# Side-chain changes in a minibinder against a YjbQ family protein

The surface that the binder covers on its target, a YjbQ family protein, runs from a nonpolar patch on a pair of helices, across a short loop, to strands bearing charged and polar side chains. The binder has 88 residues and lays two helices over this surface. Nothing here is measured in an experiment: structures and binding outcomes alike are computational predictions.

Target sequence: MSRVGYGRSRRRRRSGSGYNTRVQETLRVRTRKKYEVLDLTREVAAVVGRARVGEGLCTVFVRHATAAIVINENADAGVRADIVAALDKLFPEGVWEHDRVDDNGAAHLKAAFLGPSESVPVRDGRLALGTWQGIALVECDGPREREVLVDVRA

Starting binder sequence: DDDDDDDDEEIDEYLEELEEELAQLKQRLEFAISVLKYARENGDASEDEIRFVIAAIAQVRRQIRQIEMLMMALRRRRDDNDDDDDDQ

Computed backbone of the complex, before any changes:
């Protein structure tokens, strides 16, 4: 509970029919480790539930260069560890040009590779995730407080 | 006092945001393809690591398609608003 807080900017747009066409909320997420995979599925689902968008697209976007959003089997600790291990093999520490600035060149590449966003269809007012899928923040340069925008579009 | 022009302006604003998002996704795609090319040619990447990168490329392509479909839907709404101009 204390890992995610609300500090949100709420935007609503209406179609001529009176249903919302767009709702945005910001989640503030506290990470505690240099590399960490945090499940945000419940928090994003709550935003979607409040948005009153029946059919559409939910985009989850982390507003930081060294964190990423993924859809994966987040509840499995093995999957979370495998993500970190794969990234470490592909993007080793200490060999990048940006290391001369902030000593975090690998974090930038890991986050850029995974990507700052994921999108999930909204059907019947709910995220259309498969049974084992979750939405996660991947911290690549923690501990940090991260802003995650949840943008629900009809 | 027709709101159709204001609705078109809102749709155009959304389309501009989506074009920017699409441009970022395309840059991410090119980066992931470069990682794949390097891993195949010059790295010691295993087959599992190659598959990980291929899956990442596929995910970026899916996200691109999702954004393009949203843009198409918005363009259709814009066209429906503009059909008050009879050119038949």

Each design is made from the running best and compared with it. Changes always refer to the binder.

## Design 1: Y14D/E17K/F31L

Is any binding benefit predicted from Y14D/E17K/F31L?

Result: None. The set is a large predicted liability and is dropped.

All three positions lie on the binder's first helix. In the starting design, Tyr14 rests against target Arg22, Glu17 forms a salt bridge with that arginine, and Phe31 nestles among target Phe91, Leu109, Ala112 and Phe113. The variant cannot be placed reliably on the target. Removing two aromatic rings and putting a positive charge near an arginine could each hurt, but their effects cannot be separated here.

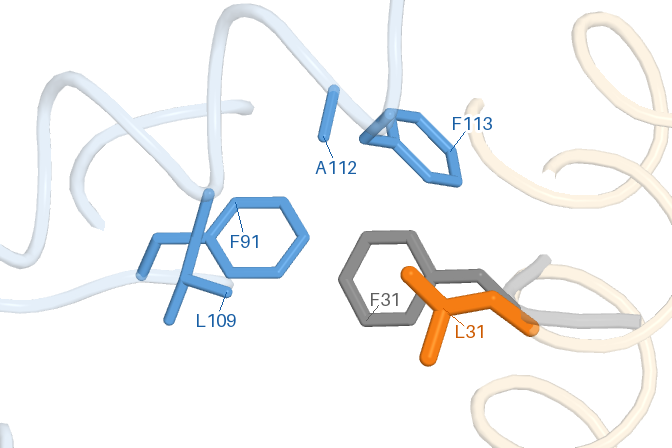
F31L is overlaid on the earlier pose beside target Phe91, Leu109, Ala112 and Phe113, with the old side chain gray, the new one orange and target residues blue. Only one of the repeated predictions is pictured each time, with dashes for its possible hydrogen bonds; the discussion ignores those that don't recur across predictions.

## Design 2: R28Q

Is R28Q expected to harm or help the complex?

Result: It is predicted to be very harmful, so the starting design remains the running best.

Binder Arg28, on the first helix, lies against Gly115 in the target's loop. With glutamine, no dependable binding mode emerges. Glycine leaves the backbone exposed, and a shorter, uncharged side chain may be less able to reach and engage it.

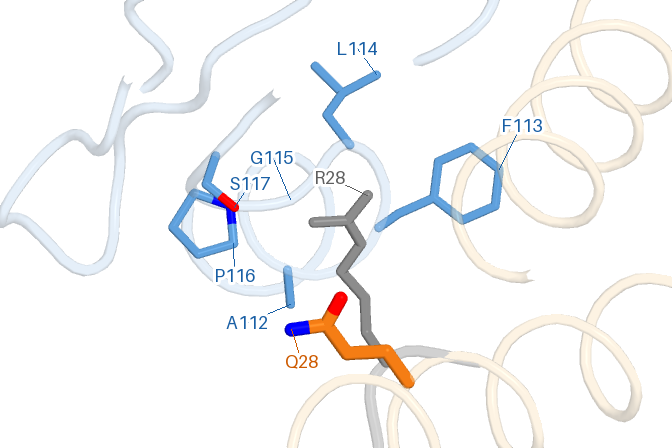
R28Q is overlaid on the earlier pose beside the target segment from Ala112 to Ser117.

## Design 3: E10D/E49L

Would I regret ordering E10D/E49L, going by predicted binding?

Result: No, predicted binding improves greatly. Both changes enter the running best.

Binder Glu10 only grazes target Arg13, and Asp10 makes no lasting contact. On the second helix, Glu49 touches target Lys89 and forms a salt bridge with it. Leu49 gives up that bridge but packs against target Ala86, Lys89 and Leu90. Covering this largely nonpolar surface plausibly outweighs an exposed ion pair, although neither change is tested alone.

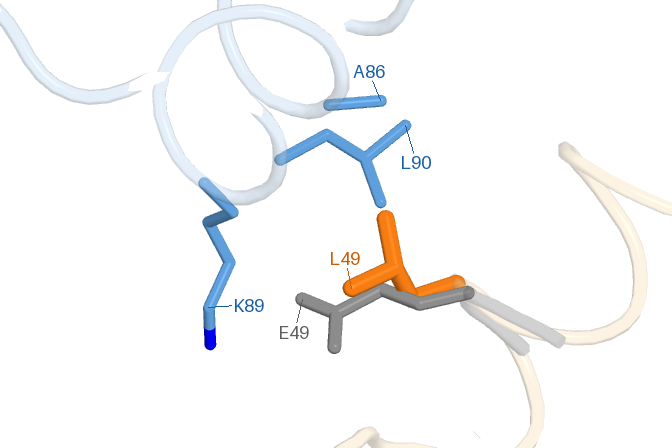
E49L is shown with target Ala86, Lys89 and Leu90.

## Design 4: R28Q

Does R28Q offer a predicted benefit on this background?

Result: None. It is a severe predicted liability, and Arg28 stays.

In the running best, binder Arg28 hydrogen-bonds to the backbone of target Leu114 and Ser117 while lying along Gly115 and Pro116. Arginine's long arm and several hydrogen-bond donors suit exposed carbonyls. Glutamine probably cannot span the same groups, and the complex again has no trustworthy arrangement.

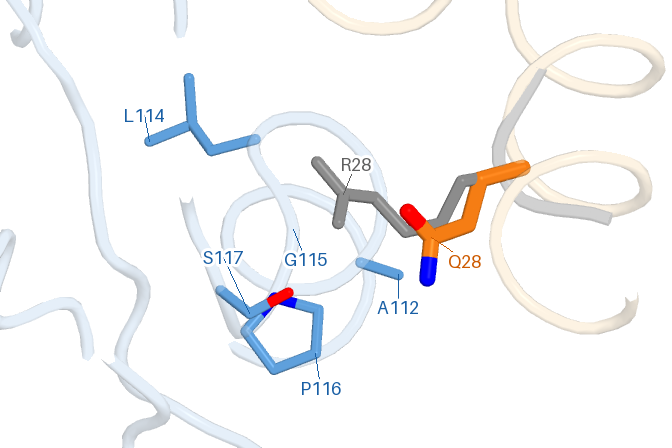
R28Q is overlaid on the earlier pose near target Leu114, Gly115, Pro116 and Ser117.

## Design 5: E17M

Is E17M harmful or helpful to the modelled complex?

Result: Strongly harmful, by prediction. It is discarded.

Binder Glu17 pairs with target Arg22, whereas uncharged Met17 finds no steady partner. The binder shifts, losing the salt bridge from its Glu21 to target Arg153 and the contacts from its Gln63 to target Ser117 and Ser119. This suggests that the charge at position 17 helps align a wider polar network.

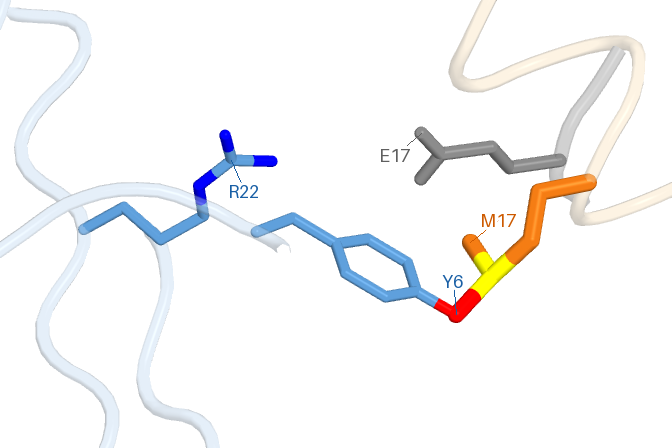
E17M is shown with target Tyr6 and Arg22.

## Design 6: F31V

Is F31V an order I would regret, as far as predicted binding goes?

Result: Probably; predicted binding gets much worse. Phe31 is retained.

The ring of binder Phe31 sits against target Phe91, Ala112 and Phe113. Valine is also nonpolar, yet it yields no convincing complex. Hydrophobicity alone appears insufficient: this spot probably needs the reach and broad face of the ring.

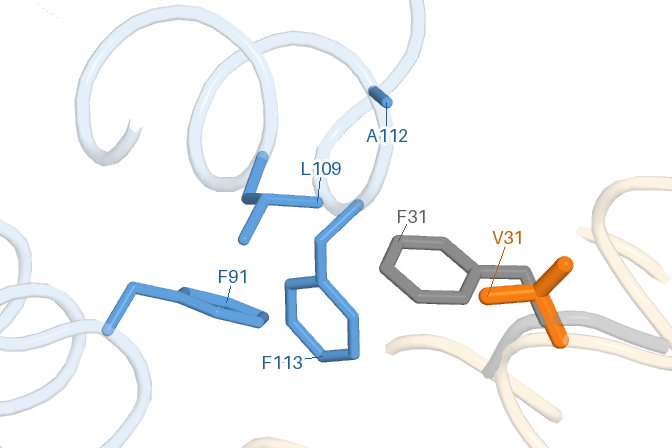
F31V is overlaid on the earlier pose among target Phe91, Leu109, Ala112 and Phe113.

## Design 7: E21Y

Is there any predicted gain from E21Y?

Result: None. Predicted binding is weaker, and the change is left behind.

Binder Glu21, on the first helix, bridges to target Arg153 but also sits near the like-charged target Asp151. Tyr21 instead touches target Thr59 and hydrogen-bonds to Ser117. Binder Glu17 picks up Arg153, while binder Gln63 loses its contacts with target Ser117 and Ser119. The bulky ring may displace more useful interactions than it supplies.

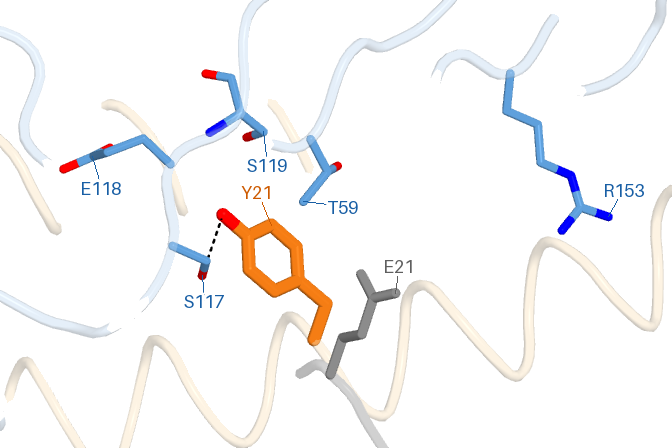
E21Y is shown with target Thr59, Ser117, Ser119 and Arg153.

## Design 8: Q59Y

Should Q59Y help or harm the predicted complex?

Result: It harms predicted binding, so Gln59 stays.

On the binder's second helix, both Gln59 and Tyr59 touch and hydrogen-bond to target Glu118. The differences lie elsewhere. The binder moves, its Arg28 loses the bond to the target Ser117 backbone, and its Phe52 leaves target Leu87. New polar contacts form, including binder Glu21 with target Ser119, but accommodating tyrosine seems to cost more than they return.

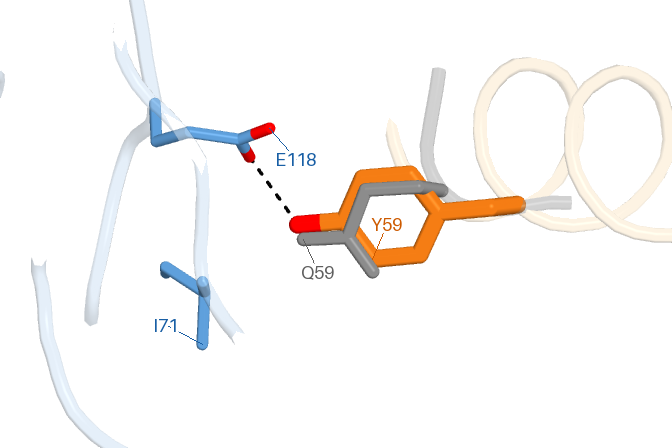
Q59Y is shown with target Ile71 and Glu118.

## Design 9: E21W/V35I/L49D

Judging by predicted binding, would I regret E21W/V35I/L49D?

Result: Probably; the prediction is far worse. None of these changes is kept.

In the running best, binder Glu21 pairs with target Arg153, Val35 fits against target Leu90, Phe91 and Phe113, and Leu49 covers target Ala86, Lys89 and Leu90. The variant has no reliable placement. Tryptophan removes a charge partner, isoleucine may crowd a close fit, and aspartate puts charge on nonpolar surface. Any of these could contribute.

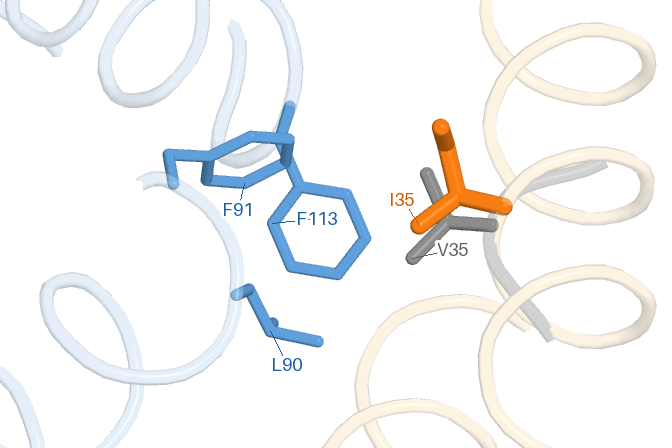
V35I is overlaid on the earlier pose beside target Leu90, Phe91 and Phe113.

## Design 10: Y14W

Does Y14W bring any predicted binding benefit?

Result: Yes, a predicted benefit. Trp14 joins the running best.

Binder Tyr14 packs only against target Arg22. The larger tryptophan ring extends to target Asn20, Thr21 and Arg153 as well, and its flat face is well suited to lying against arginine. The second helix also gains contacts: binder Gln66 with target Pro121, Leu70 with Arg153, and Arg77 with the Tyr19 backbone. Broader coverage is the likely explanation.

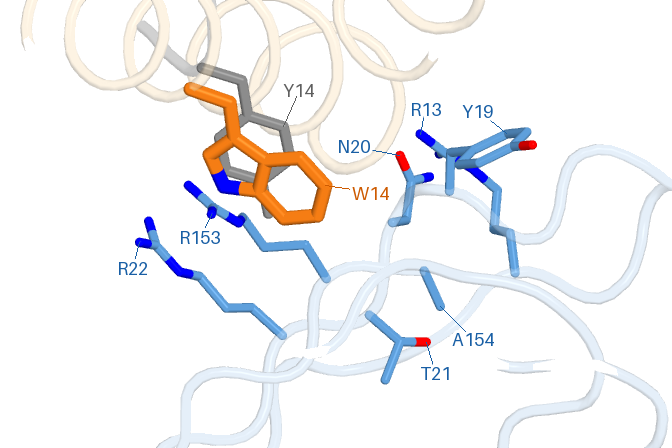
Y14W is shown with target Asn20, Thr21, Arg22 and Arg153.

## Design 11: D7E/Q59H

Is D7E/Q59H predicted to be harmful or helpful?

Result: Neither; it is roughly neutral in the prediction, and the running best stands.

Near the binder's N-terminus, Asp7 brushes target Arg13 and Asn20, and Glu7 brushes only Asn20. His59 preserves glutamine's hydrogen bond and packing with target Glu118. Elsewhere, binder Trp14 trades target Thr21 and Arg22 for Ala154, and target Arg153 switches from binder Glu21 to Glu17. These exchanges appear to balance.

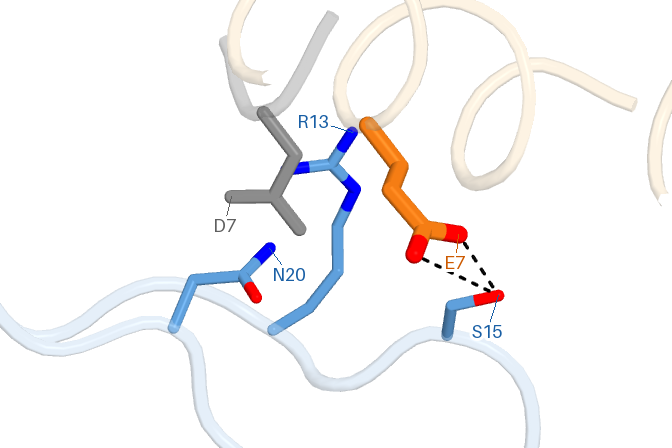
D7E is shown with target Arg13, Ser15 and Asn20.

## Design 12: D7T/E17Q/A73T

Would ordering D7T/E17Q/A73T be a cause for regret, on predicted binding?

Result: Probably; predicted binding declines, and the set is rejected.

Binder Thr7 loses aspartate's faint contacts, and position 73, on the second helix, has no steady target partner as alanine or threonine. Gln17 replaces the salt bridge to target Arg22 with a neutral hydrogen bond. The binder shifts, separating its Trp14 from target Arg153 and its Arg77 from target Tyr19. Lost charge at position 17 would fit the E17M result, but it is not isolated here.

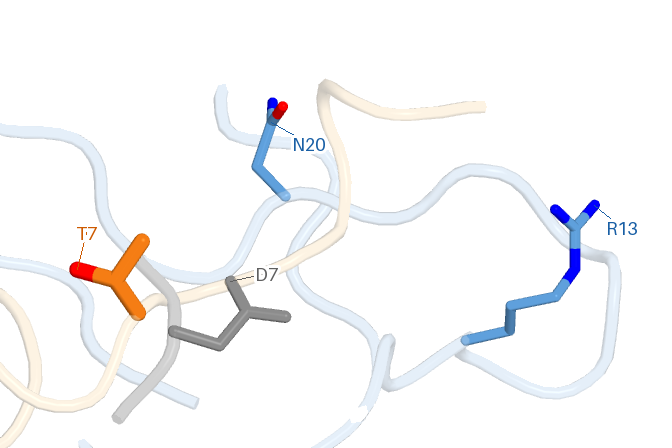
D7T is shown with target Arg13 and Asn20.

## Design 13: R28Q

With Trp14 in place, is any benefit predicted from R28Q?

Result: None. It remains a major predicted liability and is not adopted.

Binder Arg28 still bonds to the backbone of target Leu114 and Ser117, and glutamine again leaves the binder without a credible placement. Better contacts elsewhere apparently cannot replace arginine's hold on this loop.

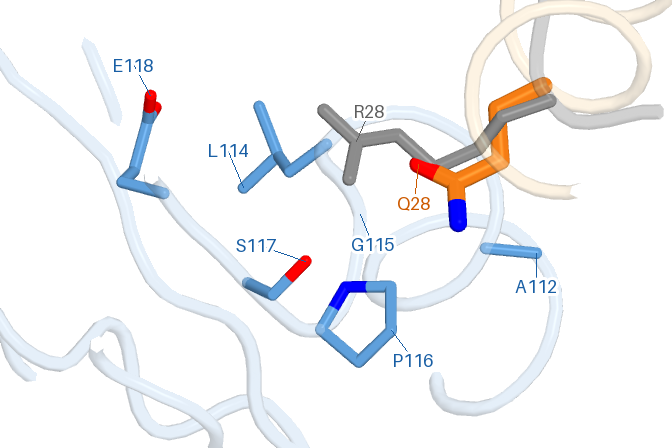
R28Q is overlaid on the earlier pose near target Leu114, Gly115, Pro116 and Ser117.

## Design 14: D7E/A32Q/Q66L

Does D7E/A32Q/Q66L harm or help the computed complex?

Result: It helps predicted binding, and all three changes pass into the running best.

Binder Glu7 now packs against target Tyr19. On the first helix, Gln32 keeps alanine's contact with target Phe113 and adds a hydrogen bond to its backbone. On the second, Leu66 retains glutamine's contacts with target Leu57 and Pro121, nonpolar partners that suit leucine, and adds Ser119.

The binder also shifts. Its Glu13 and Glu17 replace Glu21 as partners of target Arg153, and its Trp14 moves from target Thr21 and Arg22 to Ala154. No single change can be credited with the gain.

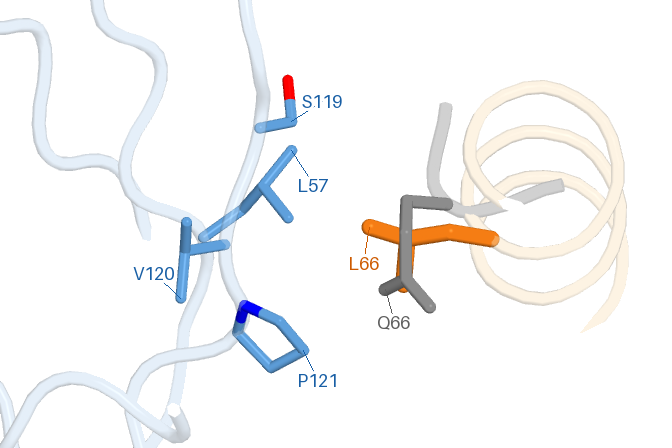
Q66L is shown with target Leu57, Ser119, Val120 and Pro121.

## Design 15: F31I/V53M

Would the binding prediction make me regret F31I/V53M?

Result: Probably; predicted binding falls sharply, and both changes are dropped.

Binder Phe31 contacts target Phe91, Ala112 and Phe113, while Val53, on the second helix, meets target Leu90 and Phe113. The variant settles into no dependable pose. Losing the ring echoes F31V, though the longer methionine might also crowd the patch.

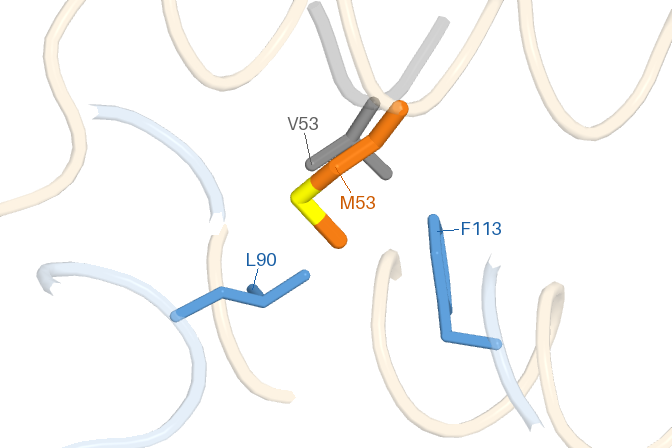
V53M is overlaid on the earlier pose beside target Leu90 and Phe113.

## The final design and what the target wants

The overall best is design 14, which carries D7E/E10D/Y14W/A32Q/E49L/Q66L. It is predicted to bind far better than the starting design, with a confidently modelled interface.

Final binder sequence: DDDDDDEDEDIDEWLEELEEELAQLKQRLEFQISVLKYARENGDASEDLIRFVIAAIAQVRRQIRLIEMLMMALRRRRDDNDDDDDDQ

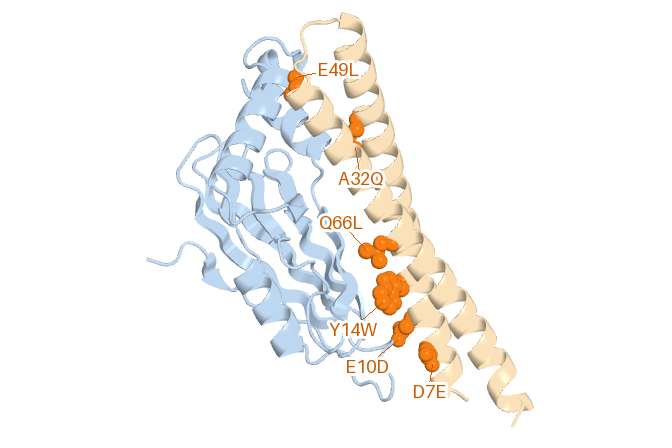
The final complex is shown with the target pale blue, the binder pale orange and side chains that differ from the start as orange spheres.

The predictions favor close nonpolar coverage of the target's helical patch around Leu90, Phe91 and Phe113. Binder Phe31 supplies an aromatic ring there, supported by Val35, Leu49, Phe52, Val53 and Ala56. At the adjoining target loop, they favor long, positively charged Arg28 on the binder.

Near target Arg22 and Arg153, they favor acidic Glu17 and the broad ring of Trp14. Along the target strand bearing Glu118 and Ser119, modestly sized polar binder residues fit: Glu21, Gln59 and Gln63. Leu49, Gln32 and Leu66 make chemically sensible contacts, but each arrives with other changes, so their individual value is less certain.

The predictions argue against shrinking binder Phe31, replacing Arg28 with glutamine, removing the negative charge at position 17, or putting tyrosine at position 21 or 59.